Designing a minibinder against a bacterial riboflavin kinase

The starting design was a 63-residue minibinder with two helices, set against riboflavin kinase from a Rhodospirillaceae bacterium. Every structure and binding effect described here was computed, not measured.

Target sequence: MQNKMLTGRITTGLGKAAGFMDVEWANQAFCDILGQLPFPGTVNVKLSSNEDMKVWSCIKSVPGQLIKPPDPNWCKSFVYKAEISGKIKAAIILPDVKDYPDDQMELIASENVRERLSLEDGDQVNIEIWVDGRLD

Starting design: NEKIKKLEKSHKKLQKYLKELRKELKSTSKKNKKKREEIKQEKADTHFLMALIQTMIVMLLNQ

Co-folded model of the target and the binder:
């Protein structure tokens, strides 16, 4: 089992795309991923250093939990178990598409990260990521 | 499976939105770097939400 640490900056969360989620969070599905009930919403984290980007590239090269799409015409995605600032259980959901930024990750979390950690856009946050995280 | 149908509907709306964002990016001047970055970020968010939805569907189907 391996875990990696990286630092990023909180950025503006979901824009207009969030309005297309008509469904309240399917909490049971996320509970199976996180091990507890998720907080609705997501956290965007932008990587700024070459060292953190190299760590992220390394994480992506190790098999994470592949999510085989239910429709074969949909794109693959990967899920990684994570923890934010040593306090908040989280998961990274990574779409396997070419035009997703290499310097960004987006997370679901068990708590309201911004409120719990008193974070605003541009603030740094530490993220621990588990590279052998199974999510069965 | 009413939850799965709602998730599939949201995924379809996001696919349509992603197509609109691609058109918008193509029609936005390369000199307008701020607008282009906003569109690229919206595309990234849209891809993320589609991946999130499919993850939720997969987990529900495995129950």
């Amino acid at each position: 089992m391996q875990n990696k640490m990286l630092t990023g900056r909180i950025t503006t969360g979901l824009g207009k795309a969030a309005g297309f989620m008509d469904v309240e969070w399917a909490n049971q599905a996320f509970c199976d991923i996180l091990g507890q009930l998720p907080f609705p919403g997501t956290v965007n984290v932008k990587l700024s250093s070459n060292e953190d980007m190299k760590v992220w590239s390394c994480i992506k090269s190790v098999p994470g939990q592949l999510i085989k799409p239910p429709d074969p015409n949909w794109c693959k995605s990967f899920v990684y178990k994570a923890e934010i600032s040593g306090k908040i259980k989280a998961a990274i959901i990574l779409p396997d598409v070419k035009d997703y930024p290499d310097d960004q990750m987006e997370l679901i979390a068990s708590e309201n990260v911004r409120e719990r950690l008193s974070l605003e856009d541009g603030d740094q946050v530490n993220i621990e990521i588990w590279v052998d995280g199974r999510l069965d | 499976n009413e939850k799965i149908k709602k998730l599939e509907k949201s995924h379809k709306k996001l696919q349509k939105y992603l197509k609109e964002l691609r058109k918008e990016l193509k029609s936005t001047s390369k000199k307008n770097k701020k607008k282009r970055e906003e569109i690229k970020q919206e595309k990234a968010d849209t891809h993320f939400l589609m991946a999130l939805i499919q993850t939720m569907i997969v987990m529900l189907l495995n129950q």

The binder's second helix made most of the contacts. Its early turns lay near the target's L14, Y100, Q104 and E106, and its later turns crossed a nonpolar surface formed by the target's F30, I33, I67 and I93. The first helix leaned on target F20 and W74.

1. The first round combined Q15M in the first helix with Q63N at the binder's tail. Q15 had only grazed target W74, and Q63 target Q28. Think of the pair as neutral for predicted binding. M15 settled against target W74 and N63 brushed target D32, contacts probably too peripheral to matter. The starting design remained the current lead.

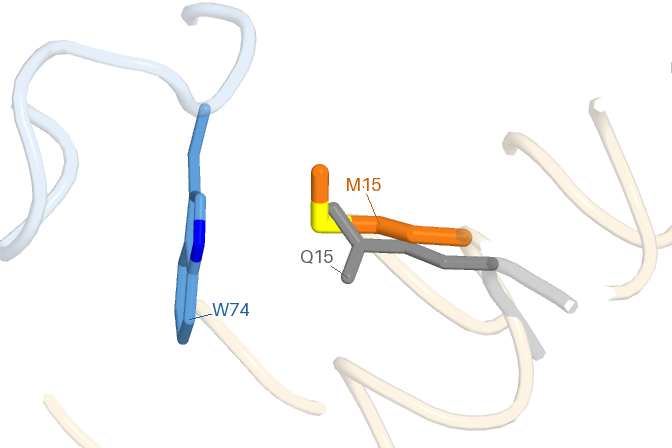
Q15M beside target W74, with the old side chain in gray, the new one in orange and the target in blue. Throughout, dashed lines are the polar contacts of just the one model drawn; the text counts only contacts that most of the models share.

2. M56L changed a second-helix methionine that rested on target A26, A29 and F30. The binder with M56L roughly matched the current lead in the prediction and was not kept. Leucine retained target A26 and F30, suggesting that a similarly sized nonpolar side chain could do much the same job.

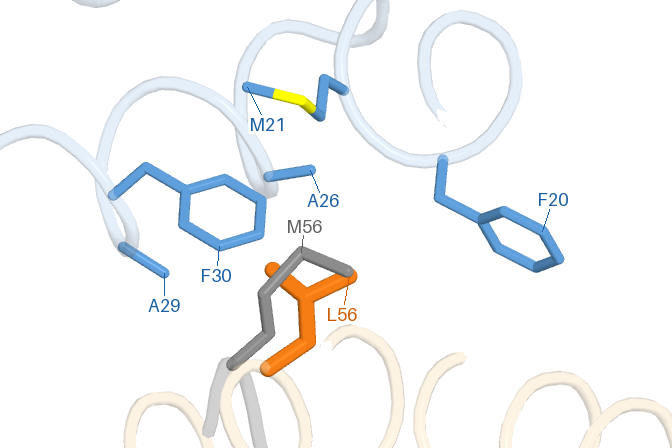
M56L among target F20, A26, A29 and F30.

3. A44I enlarged a second-helix alanine lying against target Y100 and P101. When modeled, it appeared to leave binding unaffected and was set aside. Isoleucine touched the same two residues. Added packing elsewhere may have been offset by the loss of polar links from binder Q41 to target Q104 and from binder K43 to target D99.

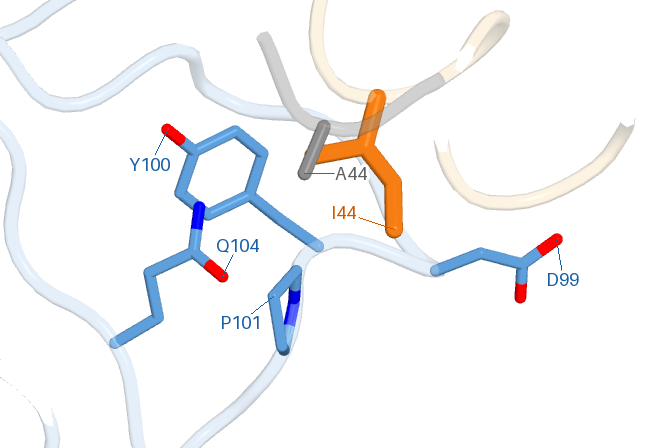
A44I near target D99, Y100, P101 and Q104.

4. E42Y and L52Y came together in the second helix. E42 had hydrogen-bonded to the backbone of target K16 and A17, while L52 sat on target F30 and I93. With both tyrosines in place, predicted binding stayed level, and the lead was unchanged. Y52 reached target M21, F30 and I108 and hydrogen-bonded to target N27, but Y42 lacked the backbone bonds. A gain and a loss may have canceled.

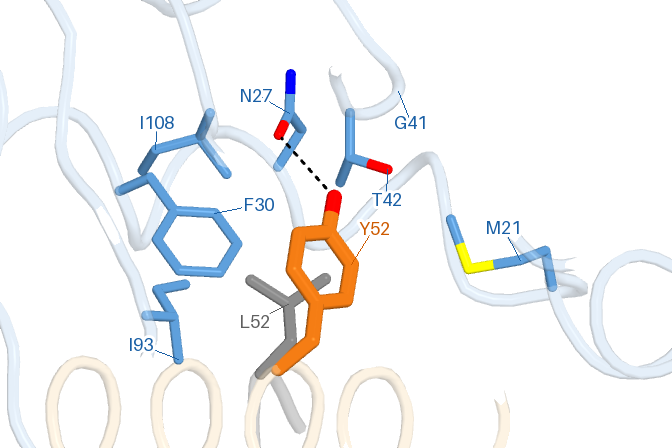
L52Y among target M21, N27, F30, I93 and I108.

5. H11E and V58Q changed one residue in each helix, where H11 touched target W74 and V58 touched target I67. Computationally, this binder bound unfavorably compared with the current lead, and it was dropped. Both new residues kept the old partners. A charged or polar group probably suited those nonpolar neighbors less well, though neither substitution was tested alone.

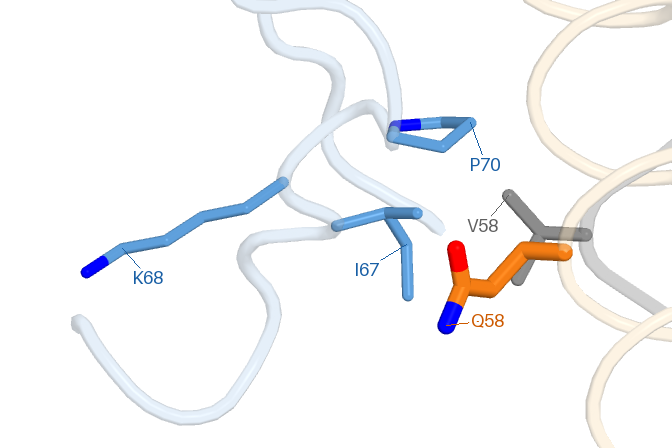
V58Q beside target I67, K68 and P70.

6. F48K replaced a second-helix phenylalanine lying against target T42, I93 and E106. Think of F48K as an upgrade to predicted binding, and this design became the current lead. The lysine ran along target L14, Y100 and E106 and hydrogen-bonded to target N44 and Q104. This polar, acidic patch likely preferred a positive hydrogen-bond donor to an aromatic ring.

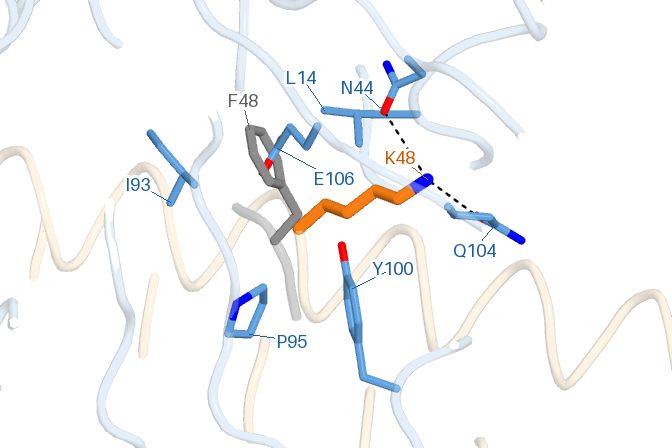
F48K among target L14, N44, Y100, Q104 and E106.

7. L49R and T55I followed in the same helix. L49 had covered target L14, A17 and F20, and T55 now touched target F30. The binder with both was predicted to outbind the current lead, and it took over. R49 kept the leucine's partners, while I55 spread across target F30, I33, I67 and I93. Filling that hydrophobic pocket and removing a hydroxyl was a plausible cause, but the credit belonged to the pair.

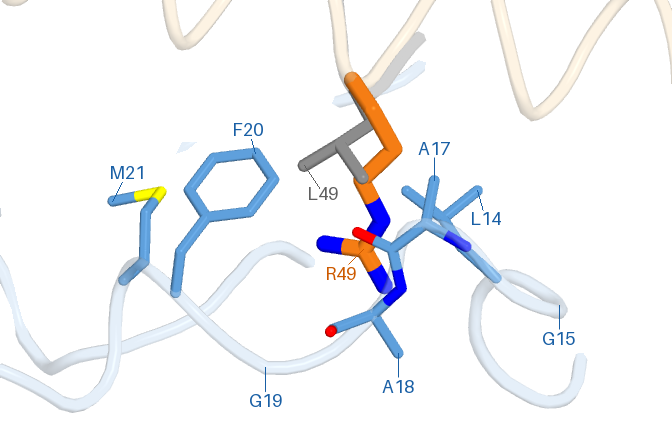
L49R near target L14, A17 and F20.

8. H47Y and Q54V altered two more second-helix positions. H47 had rested on target P95, V97 and Y100, while Q54 touched target P70 and W74 and hydrogen-bonded to the backbone of target C75. The modeled pair appeared to impair binding severely and was discarded. The binder could not be placed reliably, so no new contacts were available to explain the result.

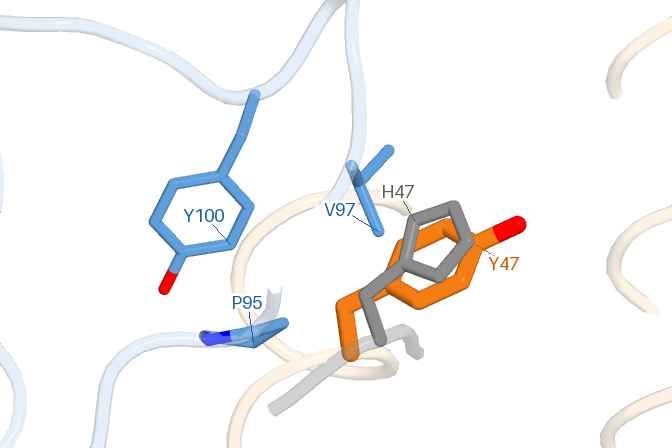
H47Y laid onto the earlier design's pose, beside target P95, V97 and Y100.

9. This round combined R22K in the first helix with K43I, Q54V and M59V in the second. R22 had no lasting target contact, K43 formed a salt bridge with target D99, Q54 sat as just described, and M59 touched target A29. With all four in place, predicted binding rose, giving a new lead. V54 lay against target P69 and W74, V59 met target A29 and D32, and neither K22 nor I43 held a steady contact. Binder K48 also gained a salt bridge to target E106. The compact valines may have let the helix seat better, although no substitution was isolated. Since Q54V was tolerated here, H47Y became the likelier culprit in round 8.

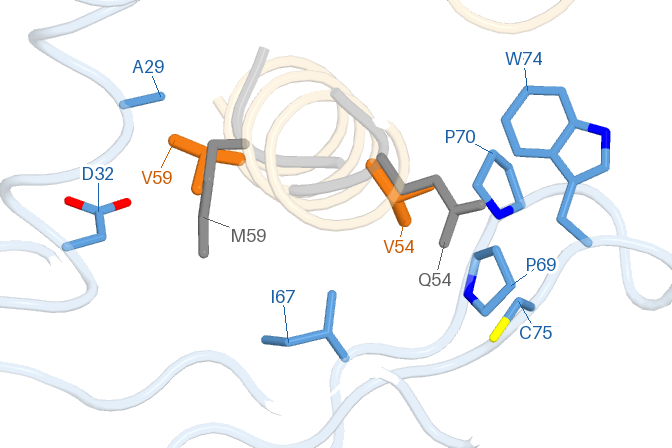
Q54V and M59V with target A29, D32, P69 and W74.

10. L7W in the first helix joined R49G, M56L and V59I in the second. L7 had touched target F20 and W25, and R49 target L14. M56 covered target F20, A26, A29 and F30, and V59 target A29 and D32. Computationally, the variant bound less favorably than the current lead, which stayed. L56 and I59 still met the target helix around A29, but W7 and G49 made only glancing contact. Lost packing and glycine's tendency to loosen helices were both possible causes.

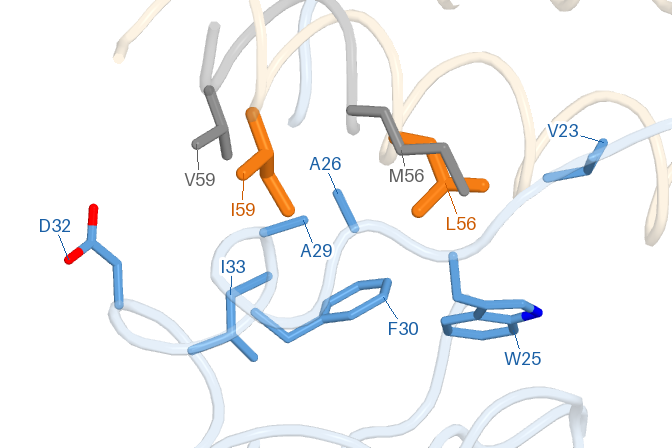
M56L and V59I against target A26, A29, F30, D32 and I33.

11. K3M changed a first-helix lysine lying on target W25, and M56W changed the methionine over target F20, A26, A29 and F30. Think of this pair as a downgrade to predicted binding, and neither was kept. W56 reached toward target M21, V23 and F39, while M3 moved to target A26, A29, F30 and I33. Binder L7 lost target W25, suggesting that the extra packing came at the cost of displacing the first helix.

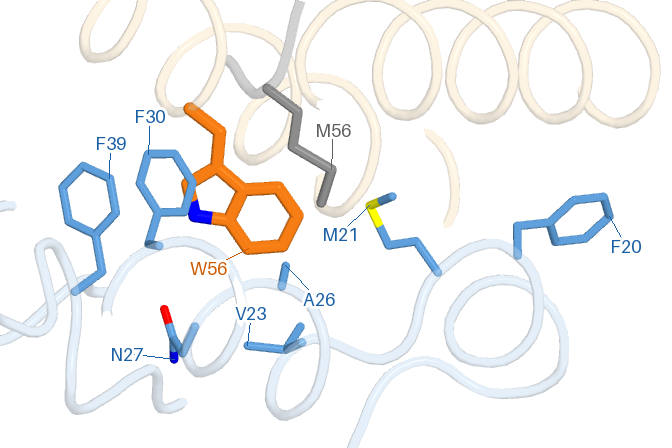
M56W among target M21, V23, A26, F30 and F39.

12. A44S, A51W, M56F and L61K all fell in the second helix. A44 had touched target Y100 and P101, A51 skimmed target S77, I93 and P95, M56 covered the patch around target F30, and L61 met target P70. This binder was predicted to underperform the current lead by a wide margin and was rejected. No dependable bound arrangement emerged. Tryptophan may have been too large for the space at position 51, but the cause could not be assigned.

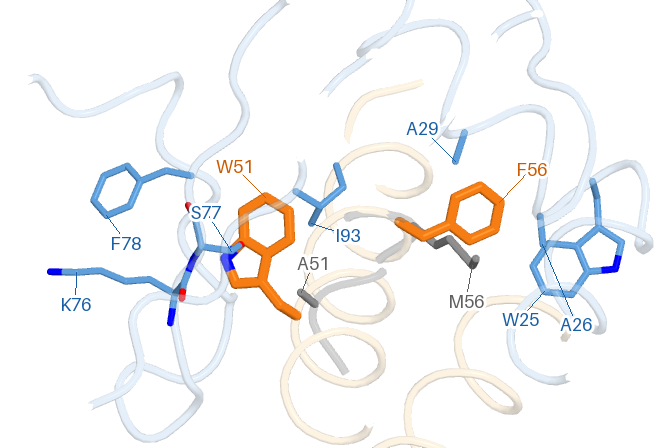
M56F and A51W laid onto the earlier design's pose, near target W25, A26, A29, S77 and I93.

13. D45S shortened a second-helix aspartate resting on target L14. In the model it appeared to impair binding, so aspartate stayed. Serine only grazed target L14 and A17. Binder K48 also lost target L14, and binder L7 and S10 lost target F20. The aspartate may therefore have helped position its neighbors.

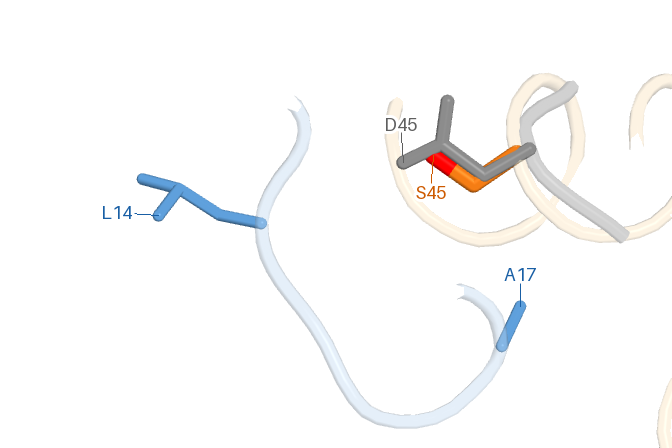
D45S beside target L14 and A17.

14. K3I and K6G in the first helix accompanied I55L and V58K in the second. K3 had lain on target W25, which K6 just reached. I55 filled the hydrophobic pocket, and V58 brushed target I67, K68 and P70. With these four in place, predicted binding fell sharply, and the lead held. I3 kept target W25, G6 had no steady partner, L55 lost target I93, and K58 lay on target I67. Poorer pocket fit, charge beside a nonpolar residue and a helical glycine could each have contributed.

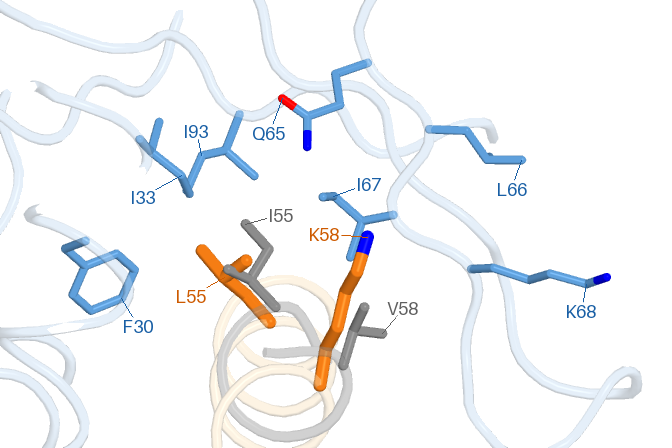
I55L and V58K with target F30, I33, I67, K68 and I93.

15. I55F alone changed the isoleucine held among target F30, I33, I67 and I93. Computationally, this binder bound far less favorably than the current lead and was dropped. The ring traded target I93 for V79, and binder K48 lost its salt bridge to target E106. Since both side chains were hydrophobic, the pocket probably selected for size and shape as well.

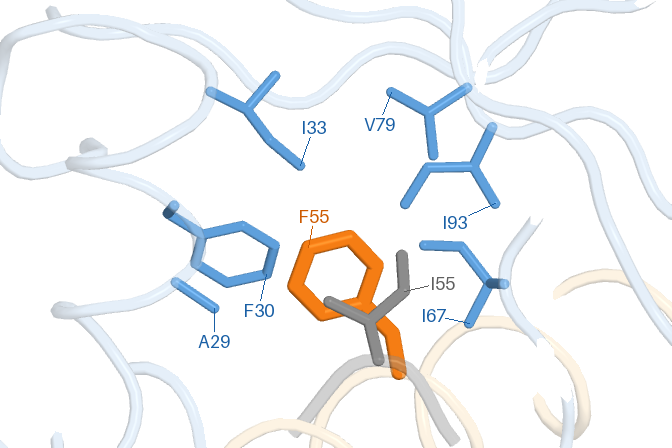
I55F among target F30, I33, I67, V79 and I93.

16. V59A trimmed a valine that touched target A29 and D32 near the end of the second helix. Think of it as neutral for predicted binding, with valine remaining in the lead. Alanine still reached target A29, so this edge position apparently needed little bulk.

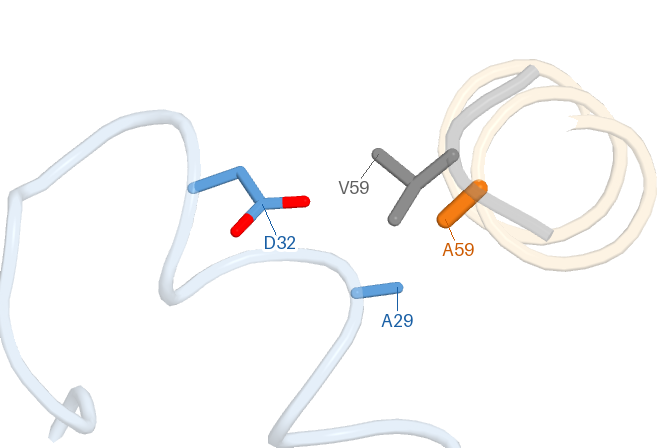
V59A beside target A29 and D32.

17. K6E and S10A in the first helix came with D45T and K48R in the second. K6 had grazed target W25, S10 touched target F20, D45 touched target L14, and K48 bonded to target Q104 and E106. The variant about matched the current lead in predicted binding and did not replace it. E6 and A10 lay on target F20. R48 kept the bonds to target Q104 and E106 and added one to Y100, suggesting that either long cation could serve. T45 scarcely reached target L14, so either the other substitutions compensated or that contact alone did not explain round 13.

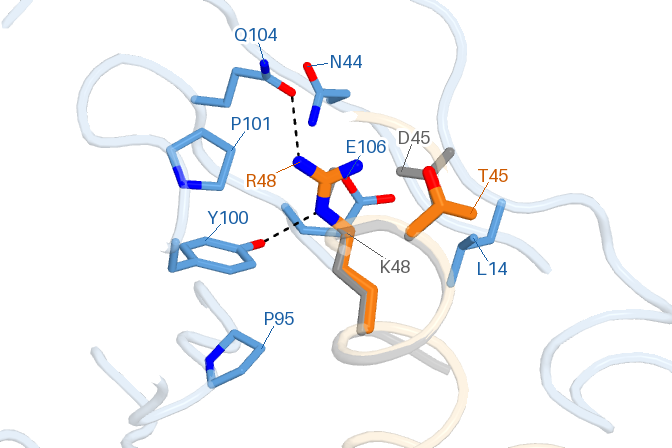
K48R and D45T near target L14, Y100, Q104 and E106.

The best design overall was the lead from round 9, carrying R22K, K43I, F48K, L49R, Q54V, T55I and M59V. It was predicted to bind far better than the start, with a confidently modeled interface.

Final design: NEKIKKLEKSHKKLQKYLKELKKELKSTSKKNKKKREEIKQEIADTHKRMALIVIMIVVLLNQ

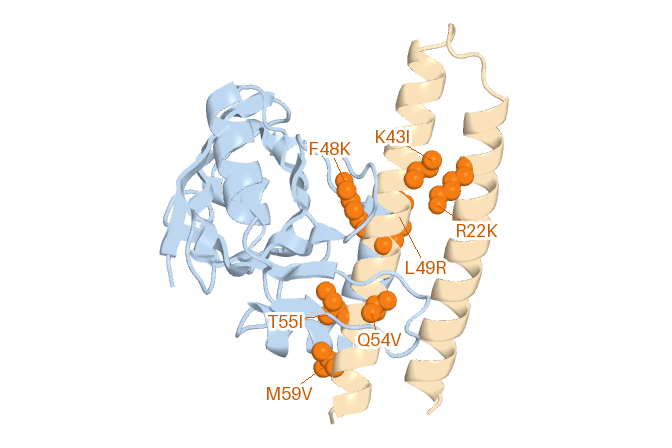
The whole final complex, with the target in pale blue, the binder in pale orange and side chains that differ from the start as orange spheres.

The predictions favored a binder anchored at two chemically different sites along its second helix. Position 48 did best with a long, positive side chain facing target Q104 and E106. Position 55 did best with isoleucine, fitted among target F30, I33, I67 and I93. Around these, the favored design had histidine at 47 against target P95 and V97, aspartate at 45 beside target L14, and valine at 54 by target P69 and W74. Methionine or leucine served at 56 and valine or alanine at 59, while binder L7 held the first helix against target F20 and W25.

The clearest things to avoid, by prediction, were phenylalanine at 55 and serine at 45, each tested alone. Combined substitutions also cautioned against larger aromatics at 7, 47, 51 and 56, polar or charged residues at 58, and glycine within either helix.